Nanobody design against a Psychrosphaera VanZ-like protein

A lysine near the C terminus is the landmark of this site on a VanZ-like domain-containing protein from Psychrosphaera. It sits on a largely helical, hydrophobic surface, and the starting nanobody surrounds it with acidic and polar side chains. All structures and binding effects here are calculated, and only experiments could confirm them.

Target: MTKFRLTSQVLLAIFTTIATYYFLVPIDNIGPGIPHFDKFAHFIVFFSLSFFFMNGVSENVKTTLIVALVYGATIELLQGSLPYRSASLPDLIADMVGAIAYLLLHPKLLAFFKAK

Starting nanobody: DVQLVESGGGLVQPGGSLRLSCAYSGSLSSFNLMDWYRQAPGKERELVAGILSYGLLNADSTNYADSVKGRFTISRDSAKNTVYLQMNSLKPEDTAVYYCNAATLRGLDVEEYWGQGTQVTVSS

Predicted starting complex, target first:
């Protein structure tokens, strides 16, 4: 097991924990009210989670998408149960776009590191 | 433990064609880079063609050395776990041992696998 694989697993756990906290706190505790900040945040979080997951756990495309969908859907369901949050299909879409964006980058990283 | 087996090499006249096959076995990531290299006697091994898999559908990216562009075509049949190199308009300077190479990422480390090589000879 490479040090990078183990590090990615640890960072996945830490980052997921932090992301879950911020997805579930009151919205006025986060960000400056920038338009579409919440969609951008969903994209970046899921892009980053996919990076850690694929490099630490599994490179399988289907597995990565299923895990991202399950996590994203779980977050939306939890938000829907909170009085200060609501479930949002556009947020789930942004989540999945972020995950897919990393999936498209991952093979380019392979080509880059092989050339190095 | 991925194993690569090349086939399809042989003797052909200038202007002729050959199709090389590289069959792989074992557990190879769906995100992979399959390359063909060649090495002529007394020369360094050089990249001929590569095909980069995005793991979704048949969305692959191909790359060719300038010396073979327009004459060689790399392709993949994922159902058969096989990569092909179609070599047309062969020239004597294409004479070499051709090697199949597979690469994957594992924790940002590149893992490479090589075949045994297949001889291609272009001569009258």

Numbering runs sequentially along each chain, without an antibody scheme. Each round is compared with the parent sequence, meaning the best design so far.

Round 1. Ala103Val enlarges a CDR3 residue that rests against that target lysine, Lys114. Predicted affinity falls sharply, and no reliable binding pose emerges. There is probably too little room beside the lysine for a branched side chain, and the parent sequence keeps its alanine.

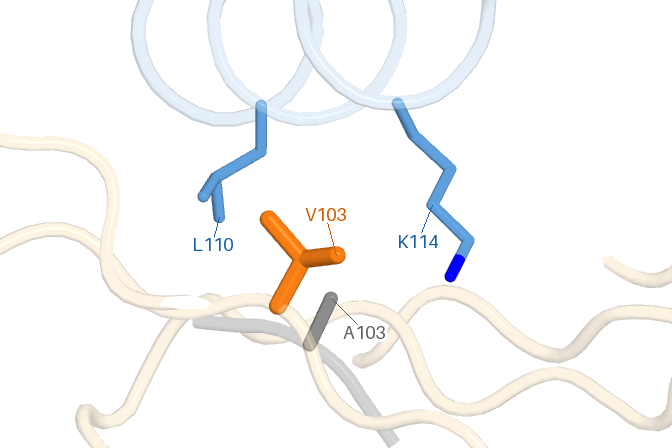
Ala103Val near target Leu110 and Lys114, with the old side chain gray, the new one orange and target residues blue, as in all close-ups. These views use one predicted model apiece and draw its polar contacts as dashes; only those that persist from model to model count as bonds in the text.

Round 2. Phe31Asn/Leu56Ile changes CDR1 and CDR2 together. Phe31 lies against target Met54, Glu59, Val61, Leu103, His106 and Pro107, while Leu56 touches Val61. The pair is expected to enhance affinity and is carried forward. Asn31 has a smaller footprint, on target His106 and Pro107, but Ile56 spreads across Val61, Leu65, Ile100, Leu103 and Leu104. Binder Arg106 also gains a salt bridge to target Glu59. Better coverage of the aliphatic patch may explain the gain, though neither change is tested alone.

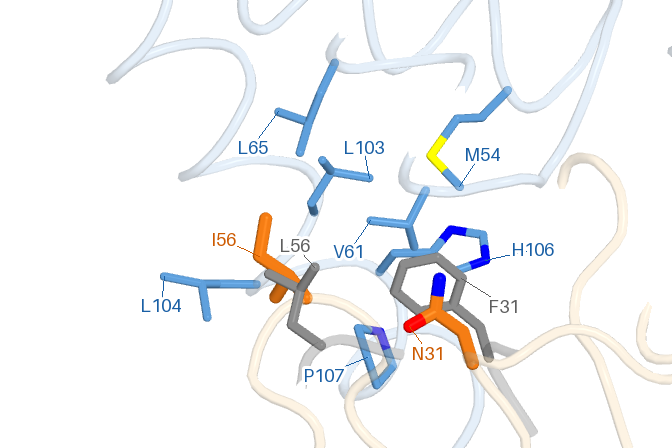
Phe31Asn/Leu56Ile with target Met54, Val61, Leu65, Leu103, Leu104, His106 and Pro107.

Round 3. Gly107Glu adds a side chain to a CDR3 residue whose backbone hydrogen-bonds to target Asn55. This variant is predicted to bind more tightly and becomes the parent sequence. Glu107 forms a salt bridge with target Arg5, hydrogen-bonds to Thr2 and leans on Phe4, while the backbone of binder Leu108 takes over the bond to Asn55. The salt bridge to target Glu59 is lost. An acid likely helps because Arg5 previously faced a like charge, binder Arg106.

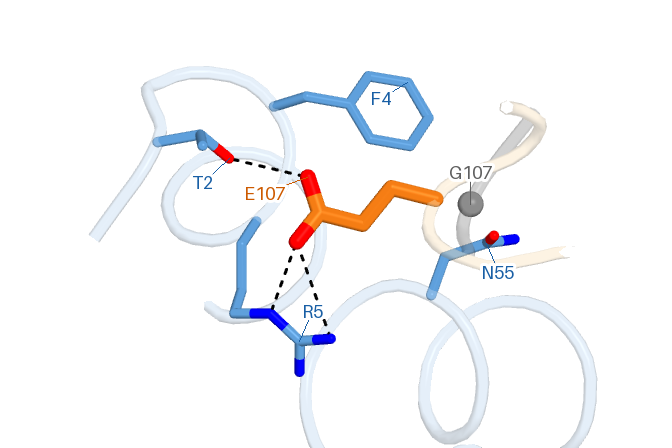
Gly107Glu with target Thr2, Phe4, Arg5 and Asn55.

Round 4. Asn32Asp/Ile56Pro/Glu107Gly/Leu108Val touches all three loops. Asn32 only grazes target Leu110, Ile56 covers the aliphatic patch, Glu107 pairs with Arg5, and Leu108 sits on Phe4 and Phe51. The set is expected to reduce affinity greatly and is dropped. Pro56 no longer reaches target Leu65 or Ile100, Gly107 gives up Arg5, and Val108 contacts Phe113 in place of Phe4 and Phe51. Any of these losses could contribute.

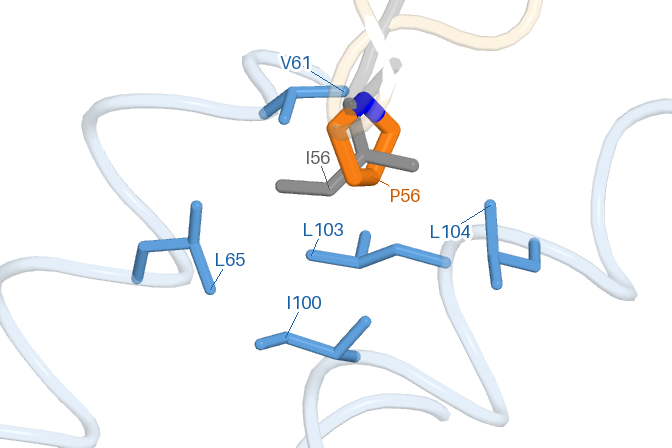
Ile56Pro with target Val61, Leu65, Ile100, Leu103 and Leu104.

Round 5. The changes are Ser29Phe/Asn31Glu/Leu33Ile/Leu105Gln. In the parent sequence, Ser29 brushes target Glu59, Asn31 hydrogen-bonds to His106, Leu33 meets Leu110 and Lys114, and Leu105 nestles among His106, Leu109, Leu110 and Phe113. Predicted affinity drops steeply, with no dependable pose, so none is kept. A polar glutamine in the hydrophobic seat of Leu105 is one plausible cause.

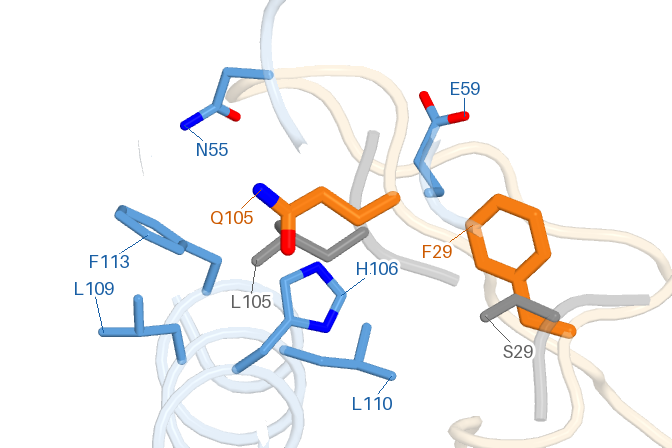
Leu105Gln and Ser29Phe overlaid on the parent pose, with target Asn55, Glu59, His106, Leu109, Leu110 and Phe113.

Round 6. Ser30Glu/Leu52Phe/Ala103Pro/Thr104Ile alters Ser30 and Thr104, which skim target Val61 and Leu110 respectively, along with Leu52 on Pro107 and Ala111, and Ala103 on Lys114. The variant is predicted to bind much more weakly and is set aside. It docks differently, with Phe52 against target Val61, His106 and Pro107, Glu30 bonding through its backbone to Asn60, and Pro103 hardly reaching Lys114. The ring or the proline may be incompatible with the earlier fit.

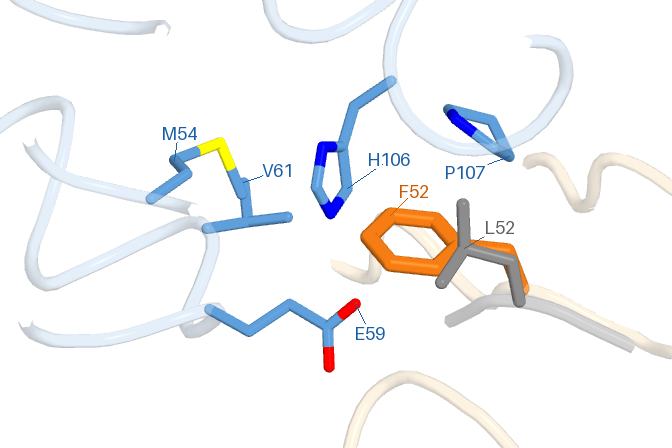
Leu52Phe, with the parent overlaid on the variant's pose, near target Met54, Glu59, Val61, His106 and Pro107.

Round 7. Ser30Arg/Tyr54Phe replaces the serine at the edge of target Val61 and a tyrosine that lies on Pro107 and hydrogen-bonds to Lys108. A large loss of affinity is predicted, and the parent sequence stands. The complex has no trustworthy pose. Phenylalanine lacks the tyrosine's hydroxyl, but the bulky, charged arginine could equally be responsible.

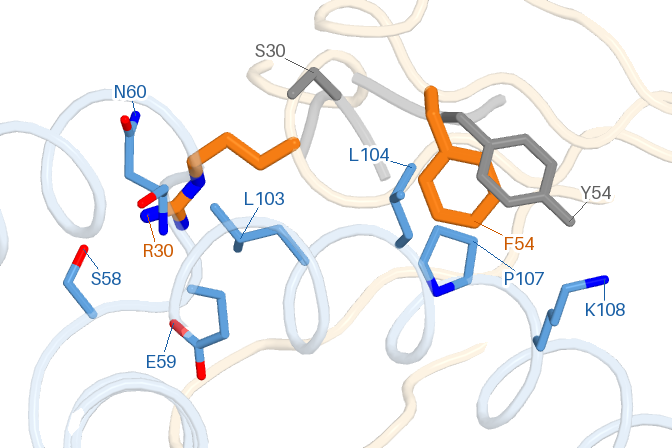
Tyr54Phe and Ser30Arg overlaid on the parent pose, with target Ser58, Glu59, Asn60, Leu103, Leu104, Pro107 and Lys108.

Round 8. Glu107His swaps out the acid that engages target Thr2, Phe4 and Arg5. Predicted affinity falls, so the glutamate stays. His107 still rests on target Arg5 and hydrogen-bonds to the Asn55 backbone, but the salt bridge and the Thr2 bond are gone. Contact with the arginine apparently cannot substitute for a complementary charge.

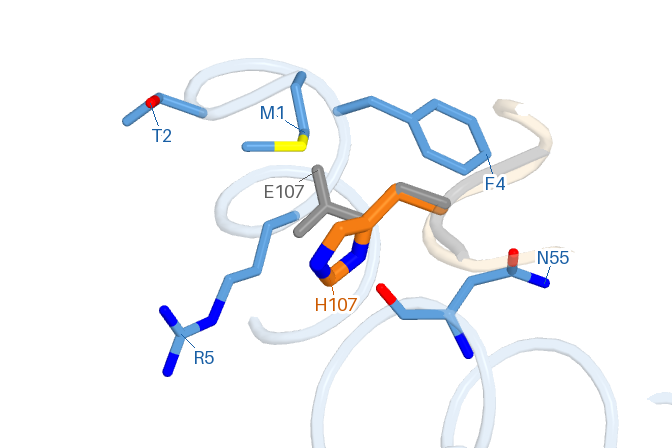
Glu107His with target Met1, Thr2, Phe4, Arg5 and Asn55.

Round 9. Asn31Tyr/Leu52Trp/Leu105Tyr/Arg106His introduces rings at Asn31, the partner of target His106, at Leu52 on Pro107 and Ala111, at Leu105 beside Leu109 and Leu110, and at Arg106 between Arg5 and Glu59. These changes are expected to reduce affinity severely and are discarded. No convincing pose remains to inspect, but so much added bulk may crowd the target's helical surface.

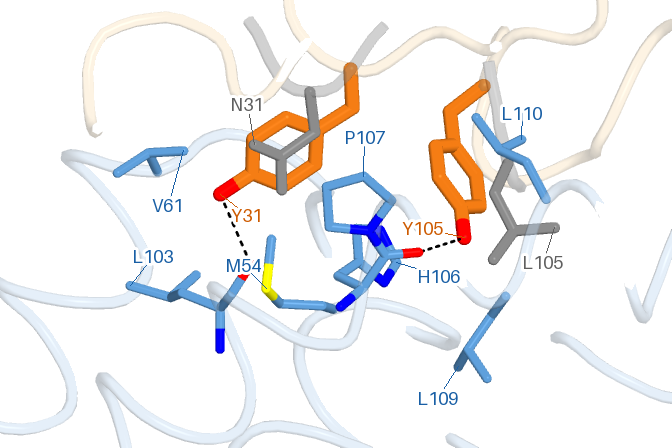
Leu105Tyr and Asn31Tyr with target Met54, Val61, Leu103, His106, Pro107, Leu109 and Leu110.

Round 10. Ser53Ile/Ile56Val/Asp109Ser/Glu112Asp involves Ser53, which just brushes target Pro107, Ile56 on the aliphatic patch, Asp109 with no consistent contact, and Glu112, which salt-bridges to Lys114. Predicted affinity rises, and the whole set joins the parent sequence. Val56 keeps target Ile100, Leu103 and Leu104 but loses Val61 and Leu65, and Asp112 touches Lys114 without the salt bridge. Ile53 and Ser109 remain peripheral. These contacts do not explain the gain.

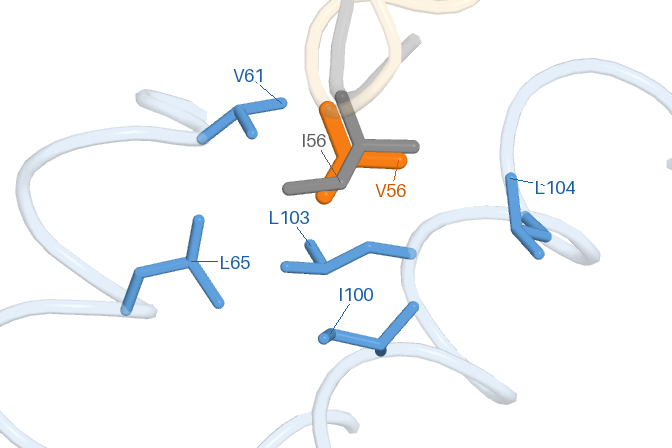
Ile56Val with target Val61, Leu65, Ile100, Leu103 and Leu104.

Round 11. Ser29Asn/Leu108Ile changes the serine near target Glu59 and the leucine on Phe4 and Phe51. The result is predicted to bind far more weakly and is not retained. Asn29 settles against target Glu59, while Ile108 trades its aromatic partners for Phe113, as valine does in round 4. Binder Tyr54 and Val56 also lose their respective contacts with target Leu104 and Ile100. Branching next to the backbone may suit position 108 poorly, though neither round isolates it.

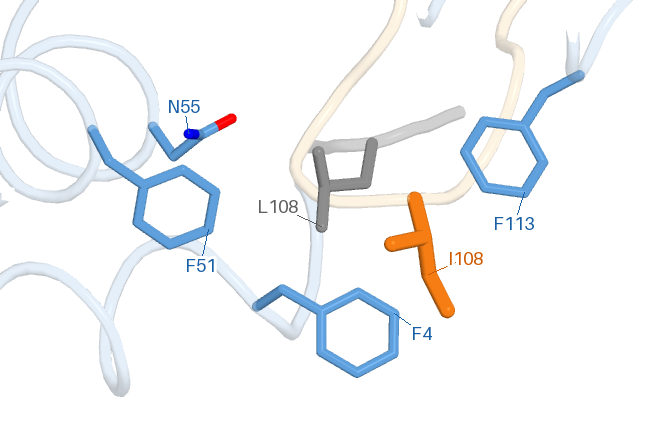
Leu108Ile with target Phe4, Phe51, Asn55 and Phe113.

Round 12. Leu57Gly/Glu107Gly removes a CDR2 side chain lying on target Leu104 and the acid paired with Arg5. Predicted affinity plunges, and the parent sequence is unchanged. No pose is well supported, perhaps because two separate loops lose their hold and become more flexible.

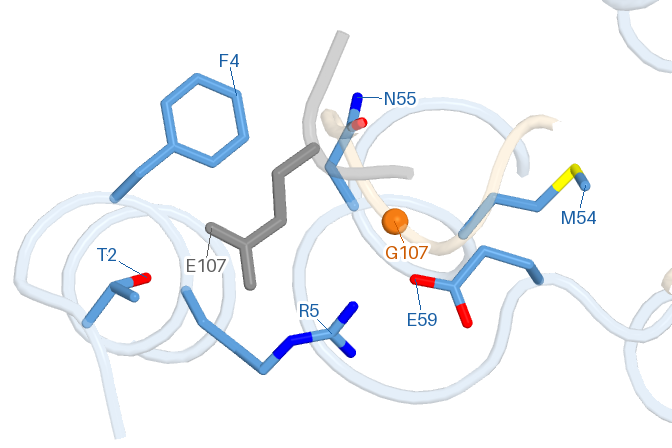
Glu107Gly overlaid on the parent pose, with target Thr2, Phe4, Arg5, Met54, Asn55 and Glu59.

Round 13. Glu107Gly now appears alone, removing the side chain that meets target Thr2, Phe4 and Arg5. It is expected to reduce affinity substantially, so Glu107 is kept. The glycine backbone bonds to target Asn55 and binder Asp112 gains a salt bridge to Lys114, but binder Leu108 slips off Phe4 and Asn31 off Val61. The glutamate thus seems to steady neighbouring packing as well as supply charge. Its removal could account for much of the loss in rounds 4 and 12.

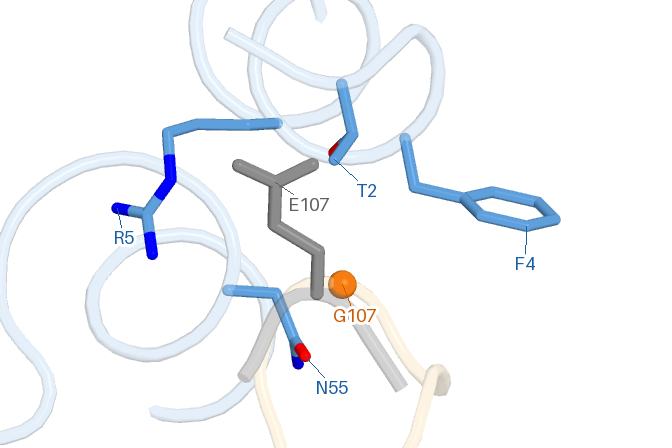
Glu107Gly with target Thr2, Phe4, Arg5 and Asn55.

Round 14. Thr104Val/Glu107Gly again removes the partner of target Arg5, and also changes a threonine in marginal contact with Leu110. Much weaker binding is predicted, and both changes are dropped. Val104 touches target Glu59 and Gly107 bonds to Asn55, while the hydrogen bonds from binder Asn31 to His106 and binder Tyr37 to Lys114 disappear. The valine evidently does not make up for the missing acid.

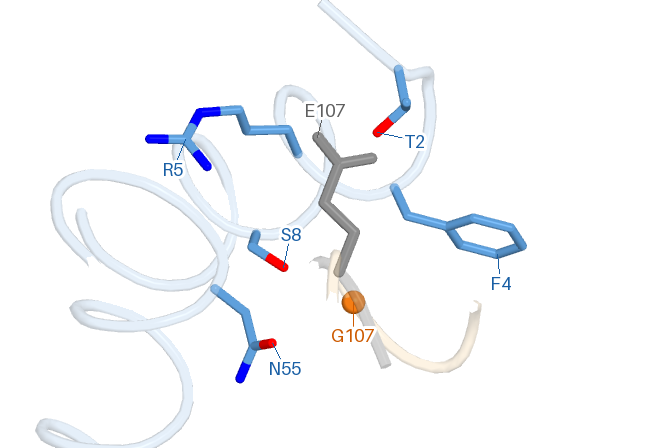
Glu107Gly with target Thr2, Phe4, Arg5, Ser8 and Asn55.

Round 15. Tyr54Arg/Thr104Tyr/Leu105Phe/Leu108Pro replaces Tyr54 on target Leu104, Pro107 and Lys108, Thr104 at the fringe of Leu110, Leu105 in its hydrophobic seat, and Leu108 on Phe4 and Phe51. Predicted affinity falls heavily, no credible pose is found, and the set is rejected. Arginine may repel target Lys108 and proline may distort CDR3, but their effects cannot be separated.

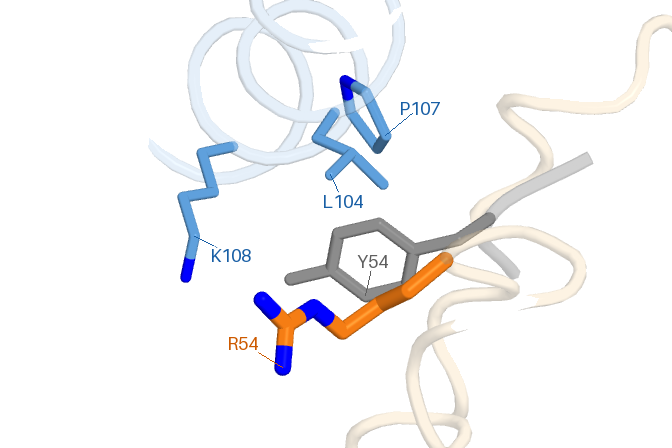
Tyr54Arg overlaid on the parent pose, with target Leu104, Pro107 and Lys108.

Round 16. Leu52Asp/Tyr54Ile/Asn101Trp/Ala103Phe changes Leu52 and Tyr54, both on target Pro107, plus Asn101 and Ala103, which respectively hydrogen-bond to and rest against Lys114. The variant is predicted to bind much more weakly, without a reliable pose, and is not kept. A charge on a nonpolar surface and large rings beside the lysine are both likely liabilities.

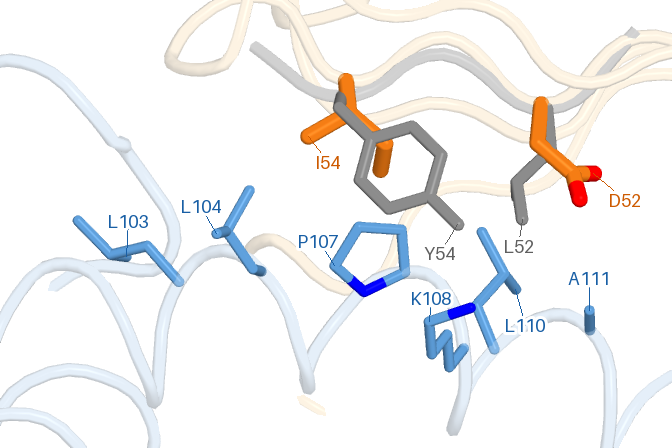
Leu52Asp and Tyr54Ile overlaid on the parent pose, with target Leu103, Leu104, Pro107, Lys108, Leu110 and Ala111.

The best design overall comes from round 10 and differs from the start by Phe31Asn/Ser53Ile/Leu56Val/Gly107Glu/Asp109Ser/Glu112Asp. It is predicted to bind much more tightly than the starting nanobody, and its interface is modelled with confidence.

Final nanobody: DVQLVESGGGLVQPGGSLRLSCAYSGSLSSNNLMDWYRQAPGKERELVAGILIYGVLNADSTNYADSVKGRFTISRDSAKNTVYLQMNSLKPEDTAVYYCNAATLRELSVEDYWGQGTQVTVSS

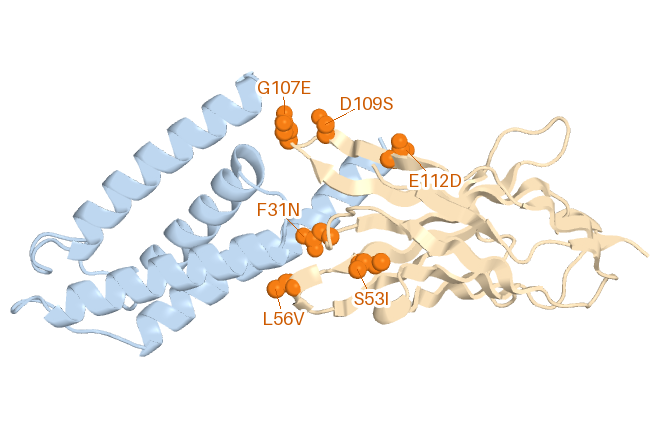
The final complex, with the target pale blue, the binder pale orange and side chains that differ from the start as orange spheres.

The predictions most clearly favor glutamate at binder position 107, facing target Arg5 and Thr2, and a small residue at 103 beside target Lys114. Both are supported by single changes. Around that lysine, the best design also keeps Asp35 for a salt bridge and Tyr37 and Asn101 for hydrogen bonds.

Elsewhere the evidence comes from combined changes and is less certain. It favors moderately sized aliphatic side chains: binder Leu105, Leu33 and Val110 around target Leu110, Leu108 on Phe4 and Phe51, Leu52 on Pro107 and Ala111, and Val56 or Ile56 on Ile100, Leu103 and Leu104. Binder Tyr54 lies across target Pro107 and Lys108, and Asn31 offers a compact polar partner for His106.

The predictions argue against losing the acid at binder position 107 or enlarging Ala103. More tentatively, they disfavor valine or isoleucine at 108, prolines in the contact loops, and polar groups or bulky rings in place of the leucines that pack against the target.